Swap by swap: a minibinder for nitrilotriacetate monooxygenase component B

The target is nitrilotriacetate monooxygenase component B from Bacillales.

Target sequence: MMGNIEKQDLFKQIMGNYPTGVTILTTTNEDGTPVGLTVNSFASVSLDPLMVLWSIDHKVSSLEAFTKGGKFAVHVLAGEQQELCKTFASKVEDRFADCKWELSENGLPIIDGAFGVFECKTFQTVEAGDHTILIGEVIDLQADTTKEPMLYHRRCFGSVPPVFYEPINSPS

Starting binder sequence: SRKEELEAQLEEKRQESREATEEHNAQKDKAKKKNSSGKLTEEQKEILQQYSDFIKENYKKMQAIKKELKALQ

Backbone model:
Amino acid sequence: MMGNIEKQDLFKQIMGNYPTGVTILTTTNEDGTPVGLTVNSFASVSLDPLMVLWSIDHKVSSLEAFTKGGKFAVHVLAGEQQELCKTFASKVEDRFADCKWELSENGLPIIDGAFGVFECKTFQTVEAGDHTILIGEVIDLQADTTKEPMLYHRRCFGSVPPVFYEPINSPS
Amino acid sequence: SRKEELEAQLEEKRQESREATEEHNAQKDKAKKKNSSGKLTEEQKEILQQYSDFIKENYKKMQAIKKELKALQ
């Protein structure tokens, strides 16, 4: 019978073989200062109304800003944004120091250069073990479809390789 | 003390940002209720941008104060 630590290791191994995109979540503190973090737990929920979800680790310092702030933005990262991805996953003092960003009309920090951005109001939060799920209703969105999305797989960040788009058994 | 002075300055900047954020949101809500389409006019967008610019500049000042506080530890 597998022990709890062995099950956790296998869980991480299985999840690491599930390729995802990468997102940066942003919001503001009560005093209007920006907060943000890199996650790969993003998923779509609904088309009517437009809804998305993600989960936040209870250990992150921005937990209250996200769970009690009532709004957030989701940045679907472009493949060239590896440095940005690293910054928002690390314990640097000021994650926003070297990135270009502006507050939106909804009062959310919008980081330049992403493939796509969803601006959301929080619909519901659900505590689930050591994370809280945030479900958001999309109130604004934008995309730059000239960009390729970032891929996360097996602890690696990269772009989708061009061969991925080649048809199987390509015509000659 | 220098530490106490910096902590007071930081709290002042936090309060300034909180007030600007509250005003930004109030102005946005008021403008959207006034407009039948729910869309902001260009003049209303400029007003909101002024609050956003203030909040960004104030954030830079707050980070400079935090850096100085850390150097005193």

All structures and outcomes here are computed predictions, not experimental measurements.

1. Q: Is the L40Q/Y59M design predicted to be a stronger binder than the starting sequence? A: No, weaker. Binder L40, in a loop, lies against target E105, while binder Y59, on helix 2, rests on target T33, P34, D94 and F96 and hydrogen-bonds to D94. The new design cannot be placed reliably. Losing the ring and hydroxyl is a plausible cause, but neither swap is isolated. The starting sequence remains the baseline, the best design so far.

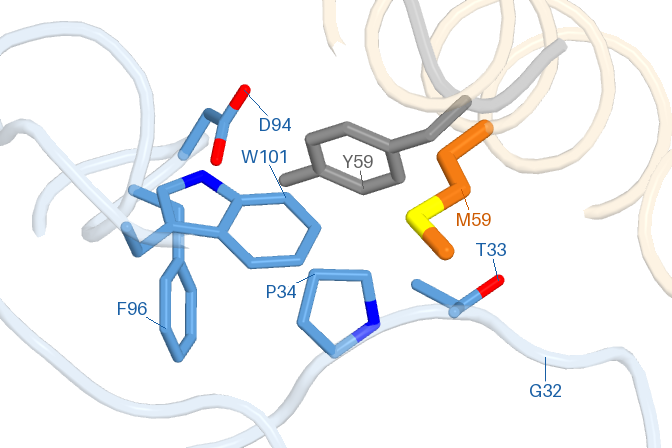
Y59M near target T33, P34, D94 and F96, with the old side chain gray, the new one orange and target residues blue. The close-ups each come from a single predicted structure, whose polar contacts are dashed; a bond that most other predictions lack is treated as absent in the text.

2. Q: What happens to predicted binding when the binder carries L40F? A: It probably stays level. Phenylalanine lies against target E105 as leucine does, suggesting that either hydrophobic side chain serves in this loop. Binder K28 also comes near the like-charged target K71. The baseline keeps L40.

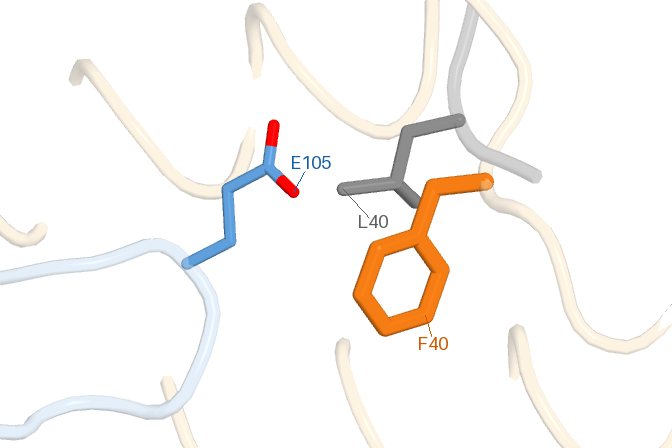
L40F beside target E105.

3. Q: What is the predicted binding consequence of R18I/S52G? A: Improvement, and a large one. On helix 1, isoleucine keeps arginine's contact with target D31, though a backbone hydrogen bond goes. On helix 2, glycine only grazes target L103, which serine rests against. New hydrogen bonds join binder S17 to the target D31 backbone and binder K28 to target N106. Smaller side chains may let the helices settle better. Both swaps enter the baseline.

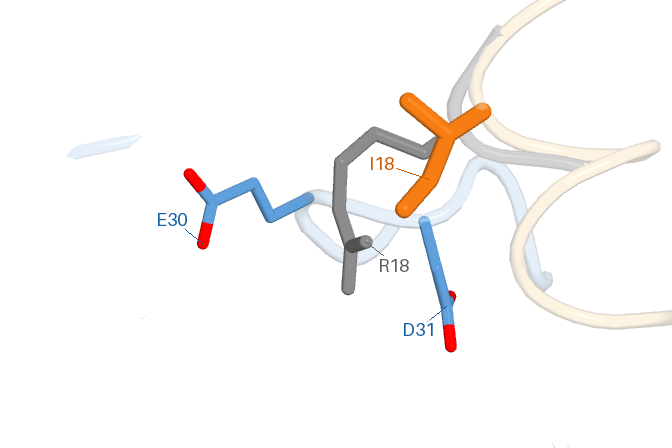
R18I beside target E30 and D31.

4. Q: Does R14F/L48R leave predicted binding unchanged? A: No, it goes down sharply. On helix 1, phenylalanine gives up most of arginine's contact with target D31. On helix 2, R48 keeps leucine's contact with target E105 and adds a hydrogen bond to its backbone. Despite gains elsewhere, binder S17 and K28 lose their hydrogen bonds and binder H24 leaves target E105, which may be the greater cost. Neither swap is kept.

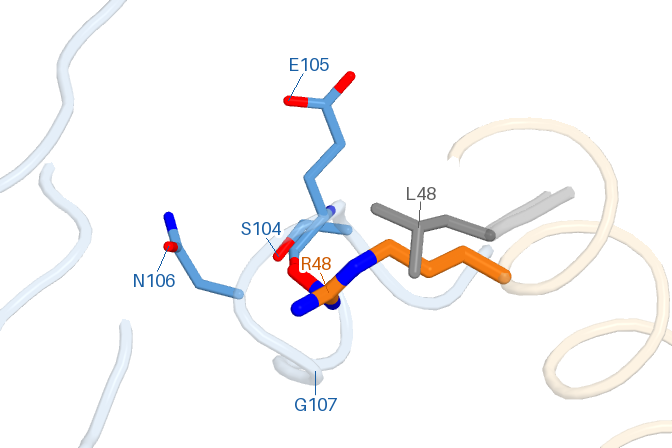
L48R near target S104, E105, N106 and G107.

5. Q: Is the I55W design expected to bind more strongly than the baseline? A: No, far more weakly. Binder I55, on helix 2, makes a hydrophobic contact with target L103, a strand residue. With tryptophan, no dependable bound arrangement emerges, perhaps because the double ring is too large for the space. I55 stays.

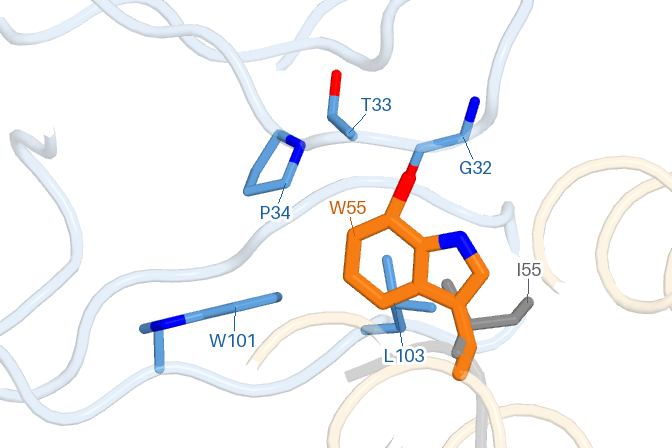
I55W among target G32, T33, P34, W101 and L103.

6. Q: What happens to modelled binding with L48H/K56Y? A: It probably deteriorates a great deal. On helix 2, H48 still touches target E105 and adds hydrogen bonds to the target backbone at L103 and S104. Binder Y56 keeps lysine's contact with target W101 but, being uncharged, loses the salt bridge to target E102. Binder S17, H24 and K28 suffer the same losses as in design 4, so either swap could be responsible. Both are dropped.

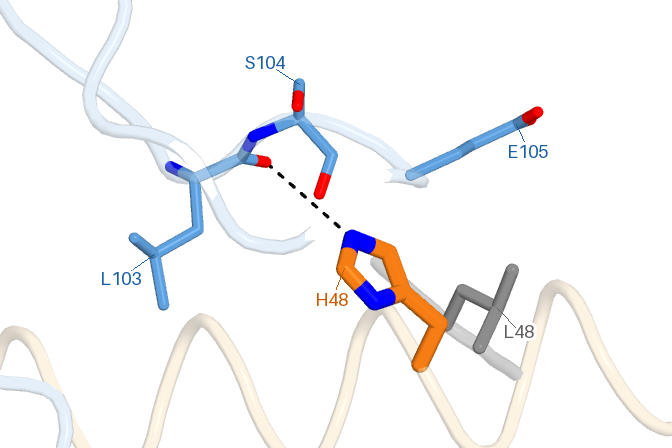
L48H near target L103, S104 and E105.

7. Q: What verdict describes the predicted effect of T21Q/I55Q on binding? A: Decline. On helix 1, Q21 keeps threonine's contact with target G32 and adds hydrogen bonds to target T28 and the E30 backbone. Binder Q55 still meets target L103, but a polar amide probably suits that leucine less well than isoleucine does. The two effects cannot be separated, and the baseline stands.

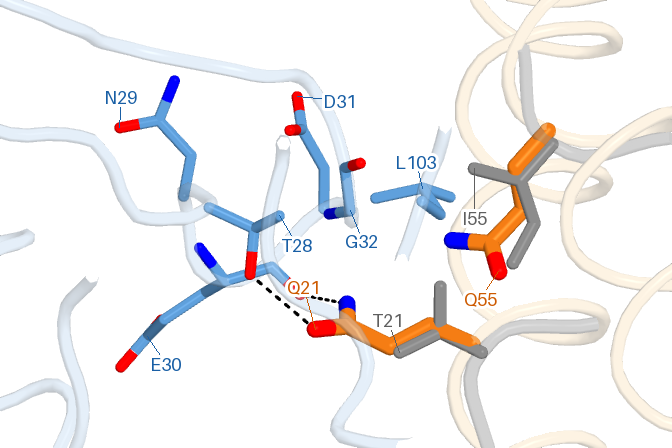
T21Q/I55Q with target T28, E30, G32 and L103.

8. Q: Does L40Y/L48K leave computed binding unchanged? A: No, it falls steeply. Both binder leucines touch target E105. Tyrosine in the loop finds no lasting partner, while lysine stays on E105 and hydrogen-bonds to its backbone. Once more, replacing binder L48 coincides with loss of the binder's S17 and K28 hydrogen bonds and its H24 contact, hinting that this leucine helps seat helix 1. Both leucines stay.

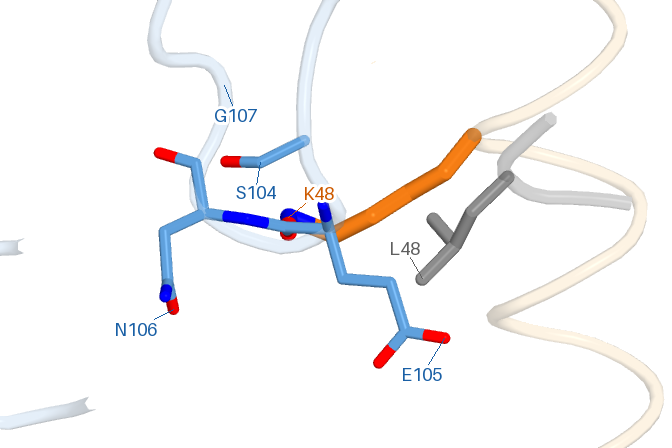
L48K near target S104, E105, N106 and G107.

9. Q: Is the Q63N design predicted to be a stronger binder than the baseline? A: No, weaker. Glutamine on helix 2 lies against target D94. Asparagine, one carbon shorter, trades that packing for a hydrogen bond, and binder S17 loses its bond to the target D31 backbone. The longer reach may suit the overall fit better. Q63 stays.

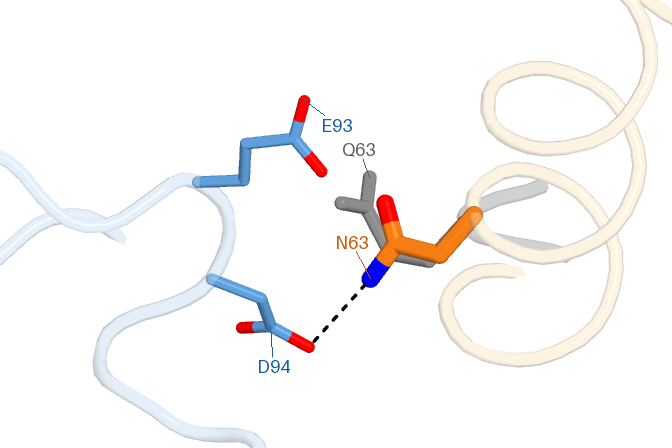
Q63N beside target E93 and D94.

10. Q: What happens to predicted binding when the binder carries Y59K/M62S? A: It probably deteriorates severely. On helix 2, Y59 covers target T33, P34, D94 and W101 and hydrogen-bonds to D94, while binder M62 touches target T33. The new design has no reliable placement. A flexible lysine and a small serine presumably cannot supply the same packing surface. Neither is kept.

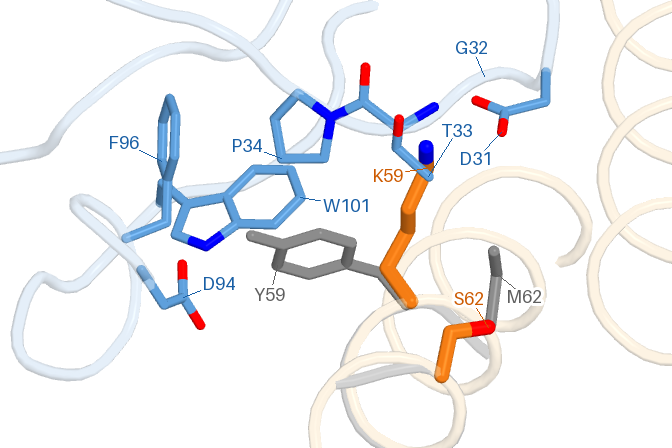
Y59K/M62S, overlaid on the earlier design's pose, near target T33, P34, D94 and W101.

11. Q: What is the modelled binding consequence of S17D/L40Y? A: Decline, by a wide margin. In the baseline, binder S17 hydrogen-bonds to the target D31 backbone and binder L40 touches target E105. The new complex is too uncertain to read contacts from. Aspartate may be repelled by the acidic D31, but L40Y also appears in design 8 and could share the blame. The baseline stands.

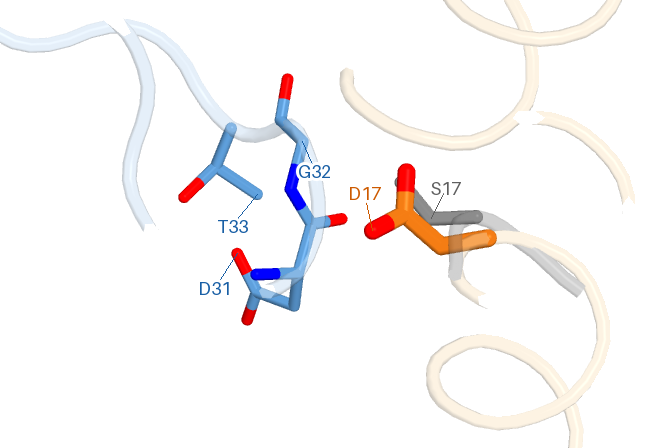
S17D, overlaid on the earlier design's pose, near target D31, G32 and T33.

12. Q: Does H24I/G52Y leave predicted binding unchanged? A: No, it goes down. Histidine on helix 1 touches target E105 and hydrogen-bonds to the S104 backbone, whereas isoleucine holds on to nothing. Binder Y52 reaches much further than glycine, lying across target L103, S104, E105 and G107 and bonding to the backbone there. Yet binder S17 and K28 lose their hydrogen bonds and binder L40 leaves target E105, so the local gain apparently fails to cover the losses. Both swaps are dropped.

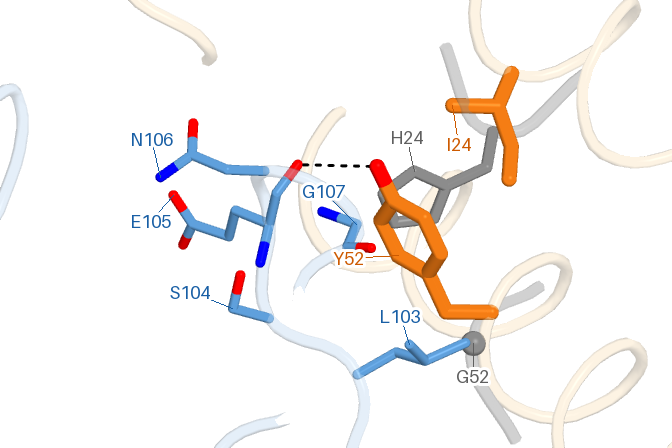
H24I/G52Y with target L103 through G107.

13. Q: Is the I18R/G52A design expected to bind more strongly than the baseline? A: No, more weakly. Binder R18 regains its backbone hydrogen bond with target D31, and alanine rests on target L103, which glycine hardly reaches. Meanwhile binder L48 loses contact with target E105. Even a methyl group at binder position 52 may shift the helix, though the returning arginine could equally be the cause. I18 and G52 stay.

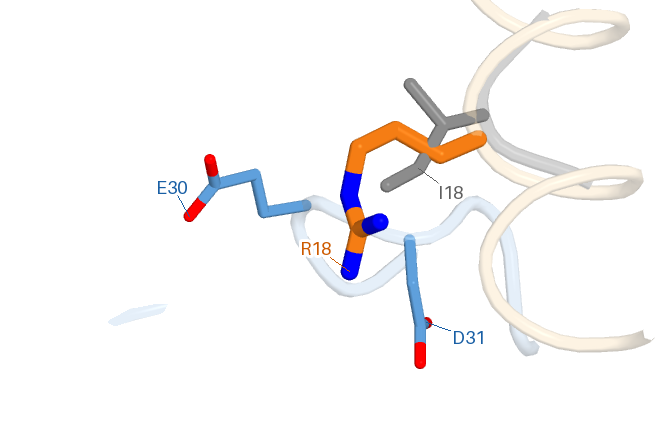
I18R beside target E30 and D31.

14. Q: What happens to computed binding with M62R? A: It probably improves. Methionine on helix 2 simply leans on target T33. Arginine hydrogen-bonds to T33 and engages target D31 through both a salt bridge and a backbone hydrogen bond, while binder I55 gains contact with target G32. A long, positive hydrogen-bond donor seems well matched to this acidic loop. M62R joins the baseline.

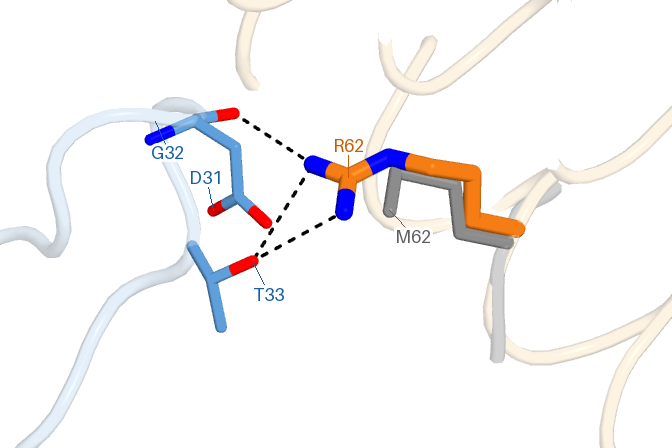
M62R near target D31, G32 and T33.

15. Q: What verdict describes the predicted effect of T21V on binding? A: None. Threonine and valine are similar in shape, and at this helix 1 position both only brush target E30, D31 and G32, so the hydroxyl appears dispensable. Binder Y59 gains contact with target W101 without evident benefit. T21 stays.

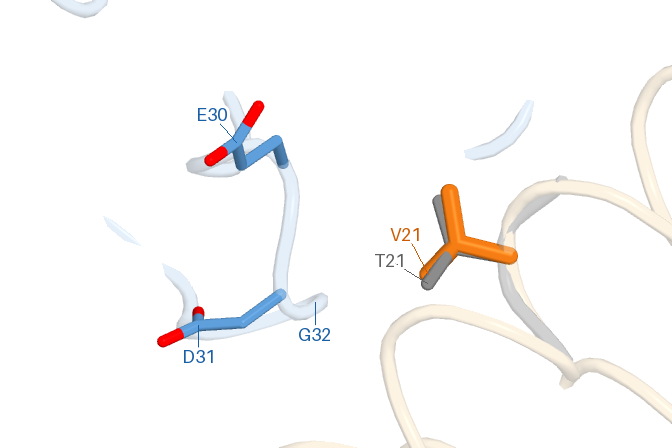
T21V near target E30, D31 and G32.

16. Q: Does H24N/K45R leave modelled binding unchanged? A: No, it goes down. On helix 2, R45 keeps lysine's contact with target E105 and adds a salt bridge. Binder N24, however, gives up histidine's contact with E105 and only skims target G107. Binder K28 also lets go of target N106, and binder L48 of target E105. These losses may outweigh the new charge pair. Neither swap is kept.

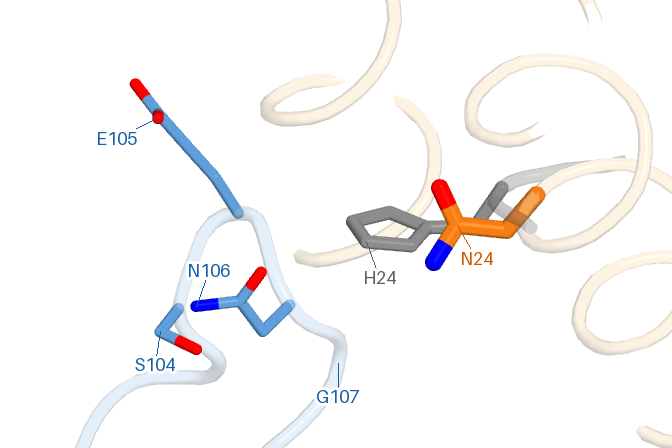
H24N near target S104, E105, N106 and G107.

17. Q: Is the K45R/K60H design predicted to be a stronger binder than the baseline? A: No, about equivalent. Binder R45 again forms a salt bridge with target E105, and H60 on helix 2 reaches target W101, where lysine has no regular partner. The contacts do not explain why these additions bring no gain. The baseline stands.

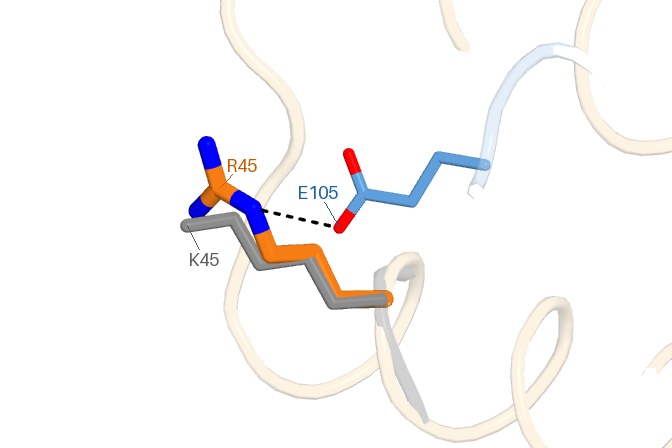
K45R beside target E105.

18. Q: What happens to predicted binding when the binder carries Q9L/K45R? A: It probably stays level. Position 9 on helix 1 makes no persistent target contact with either side chain, so the salt bridge from binder R45 to target E105 seems to add little. That points to H24N as the likelier cause of the decline in design 16. Neither swap is kept.

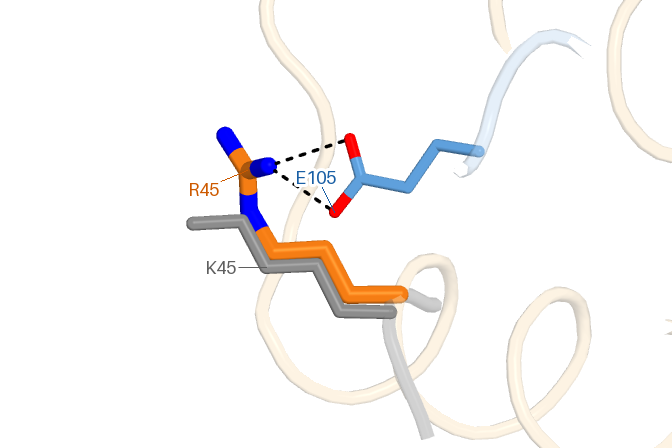
K45R next to target E105.

The best design overall is design 14, which carries R18I/S52G/M62R. Its interface is modelled with confidence, and it is predicted to bind far better than the starting sequence.

Final binder sequence: SRKEELEAQLEEKRQESIEATEEHNAQKDKAKKKNSSGKLTEEQKEILQQYGDFIKENYKKRQAIKKELKALQ

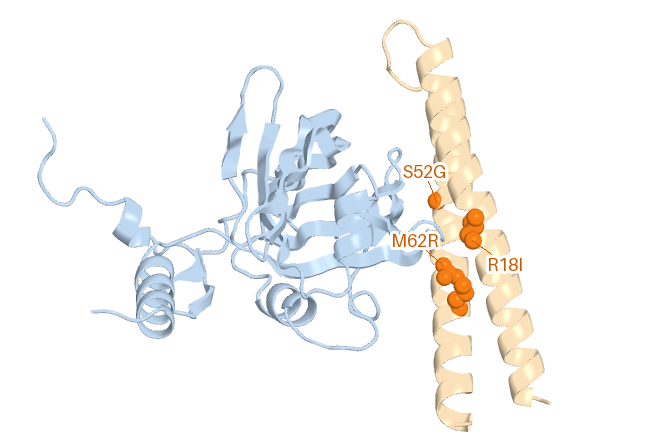
The whole final complex, with the target pale blue, the binder pale orange and side chains that differ from the start as orange spheres.

What does this target want from a binder? Around target D31 to P34 and D94, the predictions favor arginine at binder position 62 for charge pairing and hydrogen bonds, tyrosine at 59 for broad packing, and glutamine over asparagine at 63. Against target L103, they favor a medium-sized hydrophobic side chain, as in binder I55. Binder I18 and G52 are favored as a pair, with their separate shares unknown. The best design also keeps binder H24, L40 and L48 against target E105, binder K56 paired with target E102, and the hydrogen bonds from binder S17 and K28.

The predictions argue against tryptophan at binder position 55. Less directly, because the swaps come in pairs, they disfavor aspartate at 17, polar or charged residues at 48, a larger side chain at 52, and replacing binder H24 or Y59. Above all, they favor preserving the fit of both helices, since new hydrogen bonds at one spot repeatedly fail to make up for contacts lost elsewhere.